# Fitting a nanobody to an acidic surface of diphthine–ammonia ligase

How does a protein grip a surface where carboxylates and exposed backbone sit beside aromatic rings? Covering the rings is favorable, but every polar group stripped of water needs a new partner. This is the problem posed by a site on diphthine–ammonia ligase from a Thermoplasmata archaeon.

The target sequence is: MDVASLISGGKDSLFASYVAMQFGWDVKYFLSVIPDDIHSCLFHGLNLHLLDLISKLTGKPVIRIESKGNEVEDLIELLKRVDVEGVVNGAVASDYQRTRFNHACKCAGKKSFTPIWHKDPEKLLELQTMAGFRFLIVASAAEGLEKWLGKEIGRENVRAFIEDCKRLRVHPCGEGGEYETFVLECPLYKGKMILREKEFVREGDFSYVILKKVDVVESF

The starting nanobody, our first baseline, is: DVQLVESGGGVVQPGGSLRLSCVASGYFYDMVRTGWYRQAPGKEREKVAHIRGSGRTSYADSAKGRFTISRDESKNTVYLQMNSLRPEDTAAYYCRAVFLQKRKSYWGQGTLVTVSS

The predicted pose of the binder on its target:
């Protein structure tokens, strides 16, 4: 089956793409909706660069659309333009996300797939790192996650991360808007990203890291 | 757009109870941390309780054991049940939504709670 996959560059969306490939599906395109929020402008230029790096490392096109305040309508228009049978998304437990993805796919005449829907959060995180995913925590609204912000999470420390999330009463997978991630290494990449320079930002309830310089190390 | 409307404030005697309501629109509860803050006259606004998008809760020390935050998913409403009220709980109470994906926080207009003998 030919599919497109909705990605943010985060662990869940890329892992959902990985699962789709394990079904034997051809993930032809990655799709990304670029937010219209002014705070997102700080990540906008960096996000575009990071999407280009994902495209290079996967060998797959990343098709993007800038949202104009109605992300569902913008997504529908994007989906009508891509030549695929179905669309994969990385929703785990958010009815908000799943309902919007399903509606957009229906309006565009595409099948909708949510392959990691309701997976056990701790098991999902362990499966991701066991599959070779390595990711950064790049944003958080959760008090006490500061020690993890900008730090790589992989097999060697995922258990410590889970235990800290539990102690802090944060959902281990970041469900419910707890934190956001960016994947530096995974099986979809022919190589990896290396974070060289970063800047930490605290803005009210939010803590996040700007990825100022990211190098690519290709592998063959 | 996110909109938050608080209600349920009023005058109550020490030891009494009140239930505050925050009716939300423009978001689903499971993507947003929602909570209550309060501001007493002459003091800074302080956290009272949060309910996270995941349903997990947290409380300020002053609220633990007396206040309970909850939500009704069908009404997109967050409640603060306040029991064993004290004069020190007299404040304007504000609903707040923290939406990480949007990098924005939103406030309600507030509801006044007065605890007096």
């Amino acid at each position: 089956m030919d599919v497109a996959s909705l990605i943010s560059g985060g662990k869940d969306s890329l892992f959902a793409s990985y699962v789709a490939m394990q079904f034997g599906w051809d993930v032809k395109y990655f799709l990304s909706v670029i937010p219209d929020d002014i705070h997102s402008c700080l990540f906008h230029g960096l996000n575009l660069h990071l999407l280009d790096l994902i495209s290079k490392l996967t060998g797959k096109p990343v098709i993007r659309i800038e949202s104009k305040g109605n992300e569902v309508e913008d997504l529908i228009e994007l989906l009508k333009r891509v030549d695929v049978e179905g669309v994969v998304n990385g929703a785990v437990a958010s009815d908000y996300q799943r309902t919007r993805f399903n509606h957009a796919c229906k309006c565009a005449g595409k099948k909708s797939f949510t392959p990691i829907w309701h997976k056990d959060p701790e098991k999902l995180l362990e499966l991701q790192t066991m599959a070779g995913f390595r990711f950064l925590i790049v944003a958080s609204a959760a008090e006490g996650l500061e020690k993890w912000l900008g730090k790589e999470i992989g097999r060697e420390n995922v258990r410590a991360f889970i235990e800290d999330c539990k102690r802090l009463r944060v959902h281990p997978c970041g469900e419910g808007g707890e934190y956001e991630t960016f994947v530096l290494e995974c099986p979809l990449y022919k190589g990896k990203m290396i974070l060289r320079e970063k800047e930490f930002v605290r803005e009210g309830d939010f803590s996040y890291v700007i990825l100022k310089k990211v190098d690519v190390v290709e592998s063959f | 757009d996110v909109q938050l409307v608080e209600s349920g404030g009023g005058v109550v005697q020490p030891g009494g109870s009140l239930r505050l309501s925050c009716v939300a629109s423009g978001y689903f509860y499971d993507m947003v941390r929602t909570g209550w803050y309060r501001q007493a006259p002459g003091k800074e606004r302080e956290k009272v309780a949060h309910i996270r998008g995941s349903g997990r809760t947290s409380y300020a020390d002053s609220a633990k054991g007396r206040f309970t935050i909850s939500r009704d998913e069908s009404k997109n409403t967050v409640y603060l049940q306040m029991n064993s009220l004290r004069p020190e709980d007299t404040a304007a109470y504000y609903c707040r939504a923290v939406f990480l994906q949007k990098r924005k926080s939103y406030w309600g207009q507030g509801t006044l709670v007065t605890v007096s003998s």

All structures and binding outcomes here are computed, and none is measured. Numbering runs sequentially along each chain rather than by an antibody scheme. Each mutant is built on the baseline, the best design so far, and replaces it only if predicted to be better.

## CDR1 and CDR3

Binder D30, in CDR1, rests on target S94 and hydrogen-bonds to the backbone of target D95, close to that residue's negative charge. Is the D30Y mutant a poorer binder than the baseline?

Yes, it is predicted to be poorer. No reliable pose emerges, so its contacts are unknown. Relieving the charge repulsion apparently does not make up for putting a bulky ring where a small polar group sat.

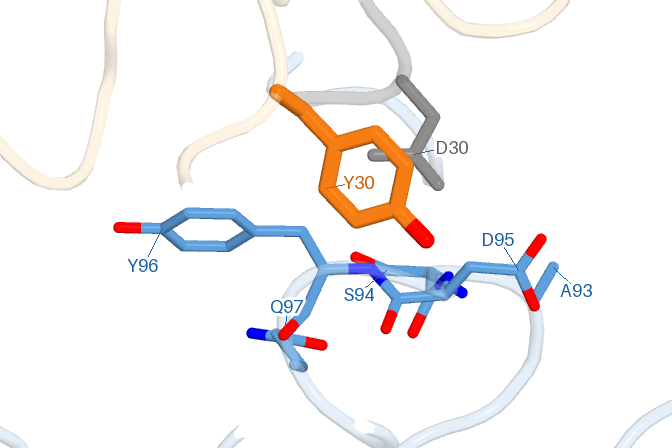
D30Y is laid onto the baseline pose, with the old side chain gray, the new one orange, and target residues including S94, D95 and Y96 blue. In every panel, a dashed line is a polar contact in that particular model; the text goes by what most predictions agree on, which may be fewer bonds.

Binder R103, in CDR3, forms a salt bridge with target E180. Is the effect of R103E on affinity positive, negative, or null?

Strongly negative, by prediction. The nanobody can no longer be placed with confidence, probably because the change turns an attraction into a repulsion between two carboxylates.

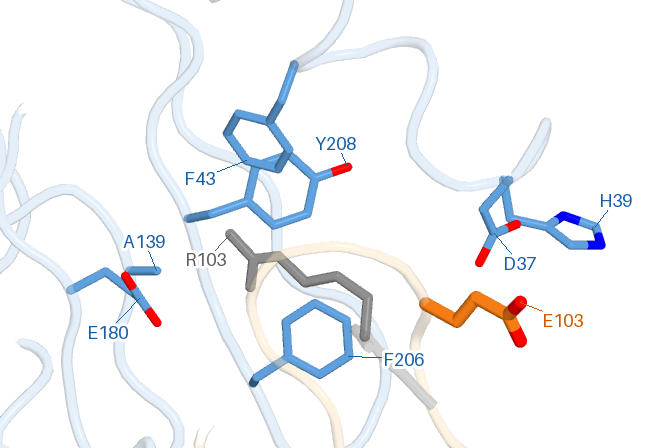
R103E is shown with target D37, E180, F206 and Y208.

Binder L100 nestles among target A139, S140, A141, G177, Y179, E180 and F206, while binder D30 meets target S94 and D95. If we make D30R/L100I, do we lose affinity?

Yes, predicted affinity falls sharply, and the pose becomes uncertain. Isoleucine branches closer to the backbone than leucine and may fit badly, or arginine may be too long for its site. This pair cannot tell us which matters.

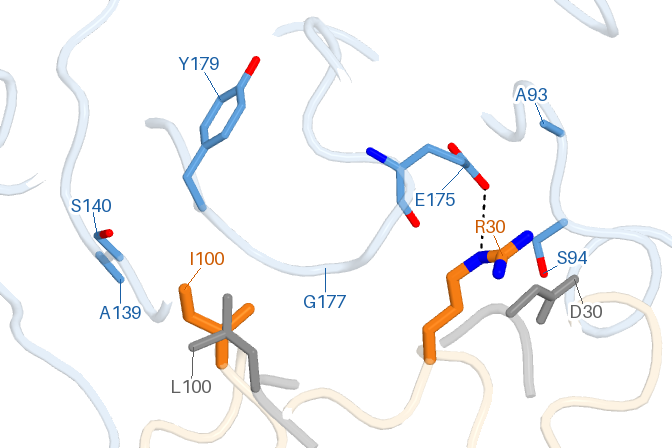
D30R/L100I is shown with target S94, A139, S140, E175 and Y179.

Binder T34, in CDR1, has no lasting contact with the target. Would you expect T34I to destabilize the complex?

Yes, the complex is predicted to be less stable. Isoleucine makes no lasting contact either, so the contacts do not explain the result.

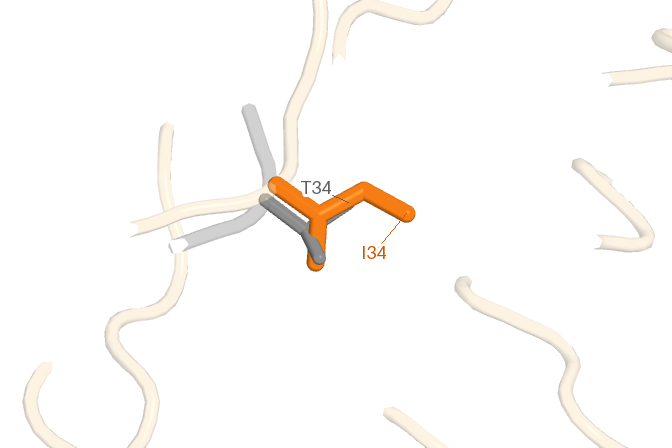
T34I is shown with no target residue near enough to draw.

Return to binder L100, lying against target A139 to A141, Y179 and F206. Does L100K weaken or strengthen binding?

It greatly weakens predicted binding, leaving no dependable pose. Although the surrounding surface is acidic, this spot probably makes lysine shed water without adequately pairing its charge.

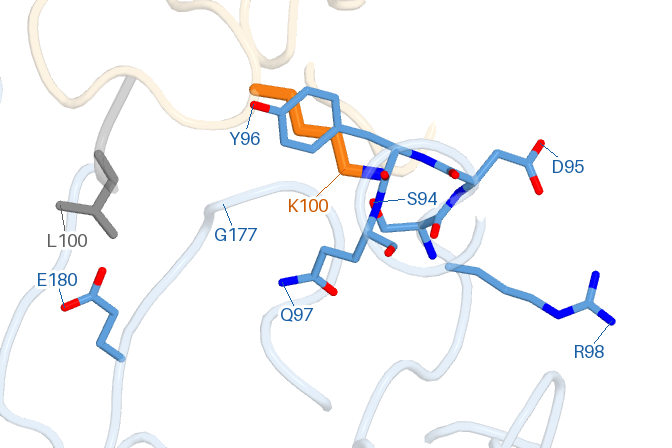
L100K is laid onto the baseline pose, with target S94 to R98, G177 and E180.

Glycine removes the side chain that makes those same leucine contacts. Would L100G help or hurt the interaction?

It hurts badly in the prediction, and again no pose is trustworthy. Lost nonpolar packing and a floppier loop are both plausible causes. The baseline keeps L100.

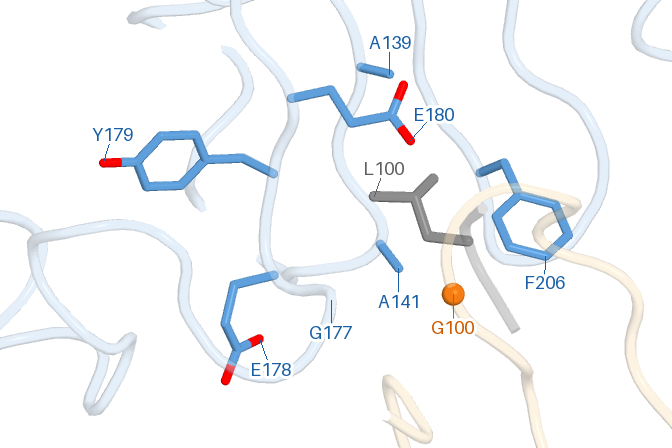
L100G is laid onto the baseline pose, with target A139, A141, Y179 and F206.

## The flank of CDR3

Binder S105 hydrogen-bonds to target D205. Does the S105A mutant bind more poorly than the baseline?

Yes, it is computed to be a poorer binder. Alanine has no persistent target contact, and the nanobody shifts, bringing binder Y27, Y29 and R33 against target E71, Q97 and D205, respectively. A lone methyl group may be too small to maintain contact from this position.

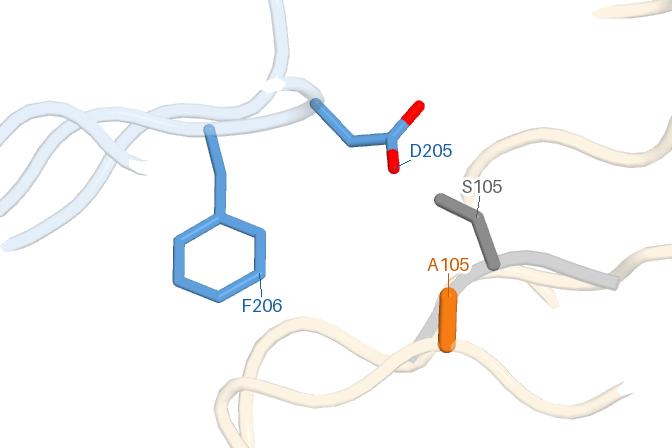
S105A is shown with target D205 and F206.

Binder K104 only grazes target F206. Does K104I have a positive, negative, or null effect on affinity?

The predicted effect is negative. Isoleucine also just brushes the ring, so its nonpolar bulk earns no new packing, but the contacts leave the loss unexplained. The starting design remains the baseline.

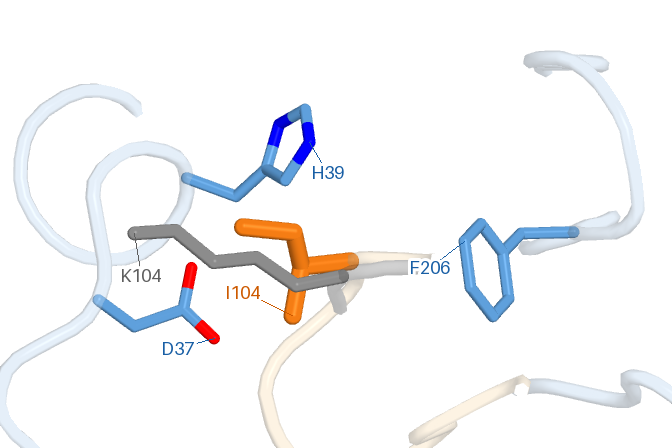
K104I is shown with target D37, H39 and F206.

## Along the target from L168 to E180

Binder V32, in CDR1, lightly touches target G176, and binder S54, in CDR2, lies against target H171. If we make V32T/S54I, do we lose affinity?

No, we gain predicted affinity. Threonine meets target G177 and hydrogen-bonds to its backbone, while isoleucine spans target H171 and E175. A hydroxyl suits the accessible backbone of a glycine, and a larger side chain covers more surface, so either change could be responsible. Both enter the baseline.

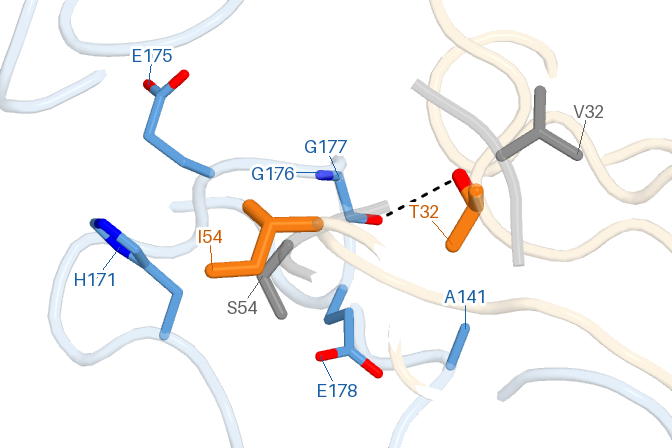
V32T/S54I is shown with target H171, E175, G176 and G177.

Binder T32 now bonds to target G177, while binder Q101 leans on target E180 and makes a backbone hydrogen bond to it. Would you expect T32D/Q101T to destabilize the complex?

Yes, the modelled complex is much less stable. Binder T101 keeps the backbone bond and adds another hydrogen bond to target E180, but binder D32 touches target G177 without bonding to it. Binder L100 also loses target A141, while binder D30 gains target Y96. An extra carboxylate near target E178 is a plausible culprit, though the two changes are not separated.

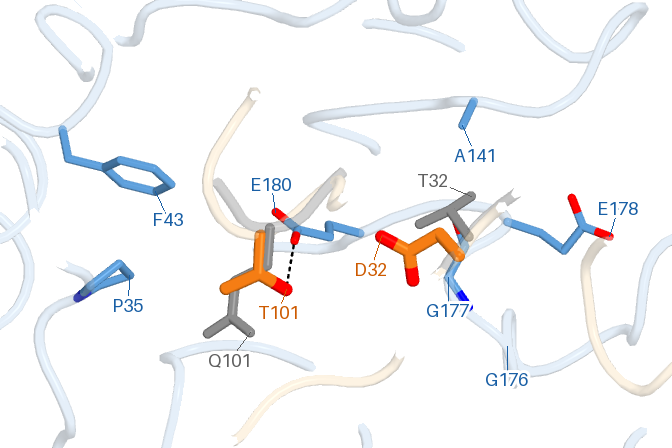
T32D/Q101T is shown with target A141, G177, E178 and E180.

Binder G53 sits just within reach of target G176 and E178. Does G53N weaken or strengthen binding?

It weakens computed binding by a wide margin, even though asparagine now presses on target G176. There may be too little room for a side chain, or CDR2 may need a backbone shape that glycine adopts most easily.

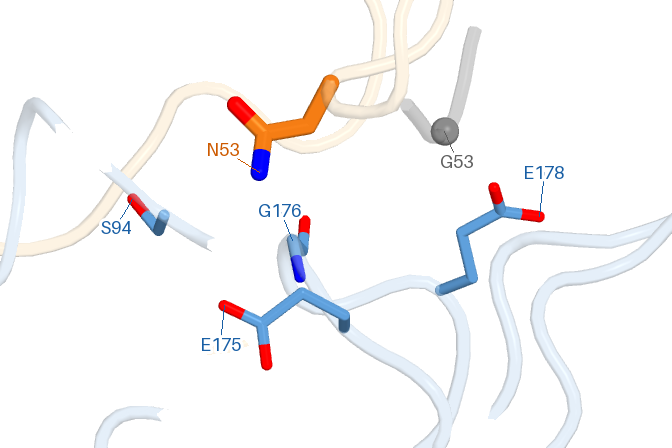
G53N is shown with target S94, E175, G176 and E178.

Binder R56 hydrogen-bonds to the backbone of target L168 and lies against target R169, another positive residue. Would R56Q help or hurt the interaction?

It is predicted to help. Glutamine stays against target R169, and removing the repulsion probably outweighs the lost hydrogen bond. Elsewhere, binder D30 and T32 gain contacts with target G176 and E178, respectively, and binder framework residue E73 bonds to the backbone of target Y96. R56Q joins the baseline.

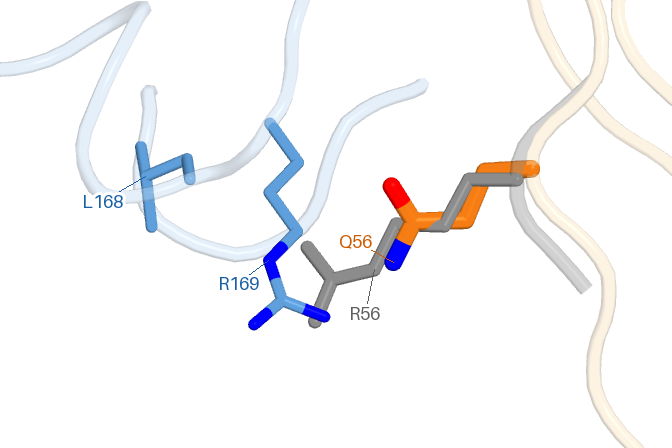
R56Q is shown with target L168 and R169.

Binder G53 still skims target G176 and E178. Is the G53A mutant a poorer binder than this baseline?

Yes, the prediction makes it poorer. Alanine contacts target G176 and the pose moves. Binder Y27 and F28 lose backbone hydrogen bonds to target Y96 and E71, although binder D30 and S105 gain contacts. As with asparagine, the likely lesson is that this position accommodates side chains poorly.

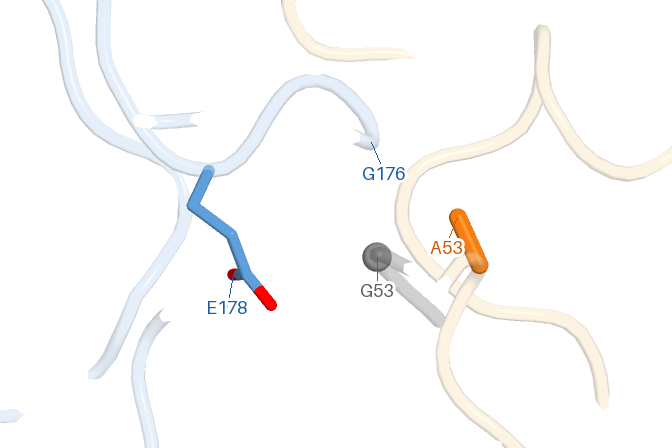
G53A is shown with target G176 and E178.

Binder Q56 rests against target R169. Is the effect of Q56V on affinity positive, negative, or null?

About null, as computed. Valine keeps that contact while a few others, mostly in CDR1, rearrange. Both residues are neutral, which suggests that shedding the positive charge is what counts. The baseline retains Q56.

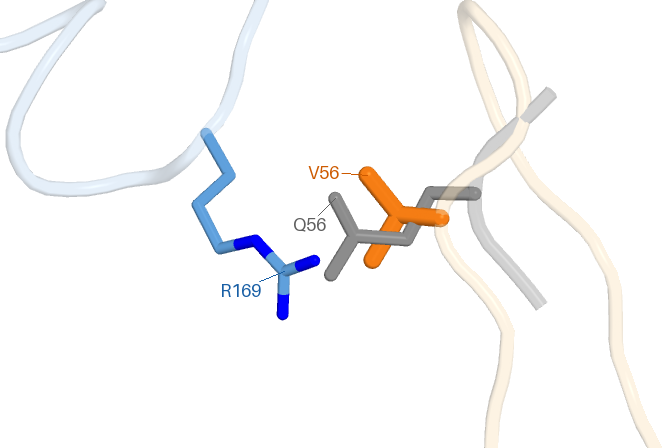
Q56V is shown with target R169.

## Beside target D205 and R169

Binder R33 hydrogen-bonds to the backbone of target A141 and forms a salt bridge with target D205. If we make R33K, do we lose affinity?

Yes, modelled affinity falls. Lysine keeps the backbone bond but loses the salt bridge. The pose shifts too, costing binder Y27 and F28 their backbone hydrogen bonds while binder D30 gains one to target D95. Arginine's broad guanidinium group can probably serve two partners where lysine's single amine cannot.

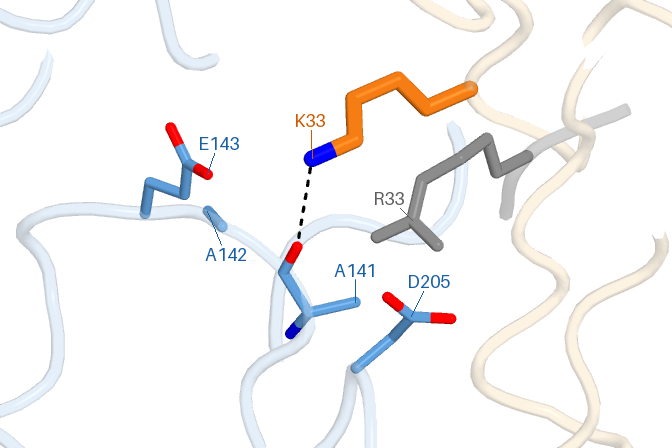
R33K is shown with target A141, A142, E143 and D205.

In the present baseline, binder S105 no longer holds a steady contact with the target. Would you expect S105V to destabilize the complex?

No, the complex is predicted to be more stable. Valine settles against target D205 and binder R103 gains contact with target F206, although binder E73 lets go of target Y96. Taken with the earlier alanine mutant, this suggests that reaching the target matters more here than having a hydroxyl. S105V is carried forward.

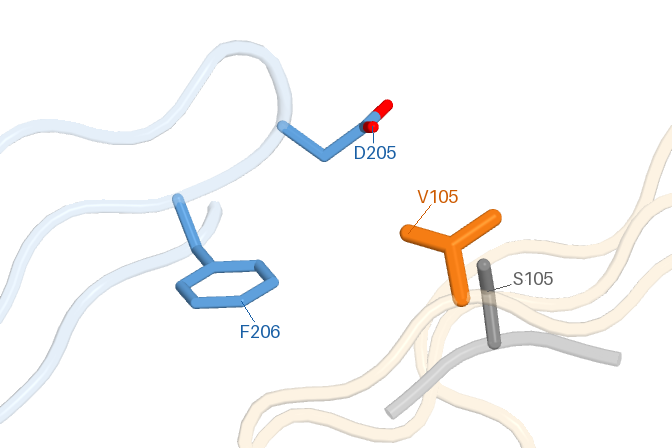
S105V is shown with target D205 and F206.

With V105 in place, binder Q56 both touches target R169 and hydrogen-bonds to its backbone. Does Q56V weaken or strengthen binding in this setting?

Neither: predicted binding is roughly steady. Valine preserves the packing without the hydrogen bond, which therefore seems to add little. Q56 stays.

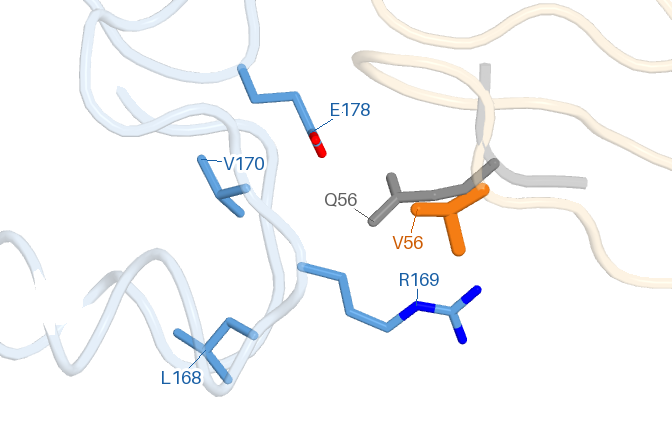
Q56V is shown with target L168, R169, V170 and E178.

## The interface as a whole

The best design carries V32T/S54I/R56Q/S105V. It is predicted to bind far better than the starting nanobody, with moderate confidence in the modelled interface.

Its sequence is: DVQLVESGGGVVQPGGSLRLSCVASGYFYDMTRTGWYRQAPGKEREKVAHIRGIGQTSYADSAKGRFTISRDESKNTVYLQMNSLRPEDTAAYYCRAVFLQKRKVYWGQGTLVTVSS

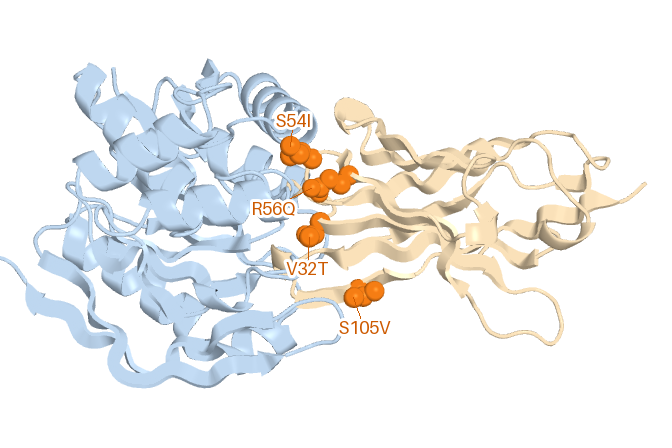
The final complex shows the target in pale blue and the binder in pale orange, with side chains that differ from the start as orange spheres.

What does this target want from a binder? The predictions favor leucine at binder position 100, set among target A139 to A141, Y179 and F206, with arginines nearby to pair the carboxylates. Binder R33 pairs with target D205, and binder R103 with target E180. The model also joins binder R52 and R96 to target E178 and D205, and lays binder F28 against target V72, L75 and F101, though no mutant tests these three.

Around this core, the predictions favor binder T32 and I54 as a pair, glycine at 53, a neutral residue such as glutamine or valine at 56, and valine at 105. They disfavor lysine or glycine at 100, a negative charge at 103, lysine at 33, a bulky ring at 30, even a small side chain at 53, and isoleucine at 34 or 104, where it finds little or nothing on the target to pack against.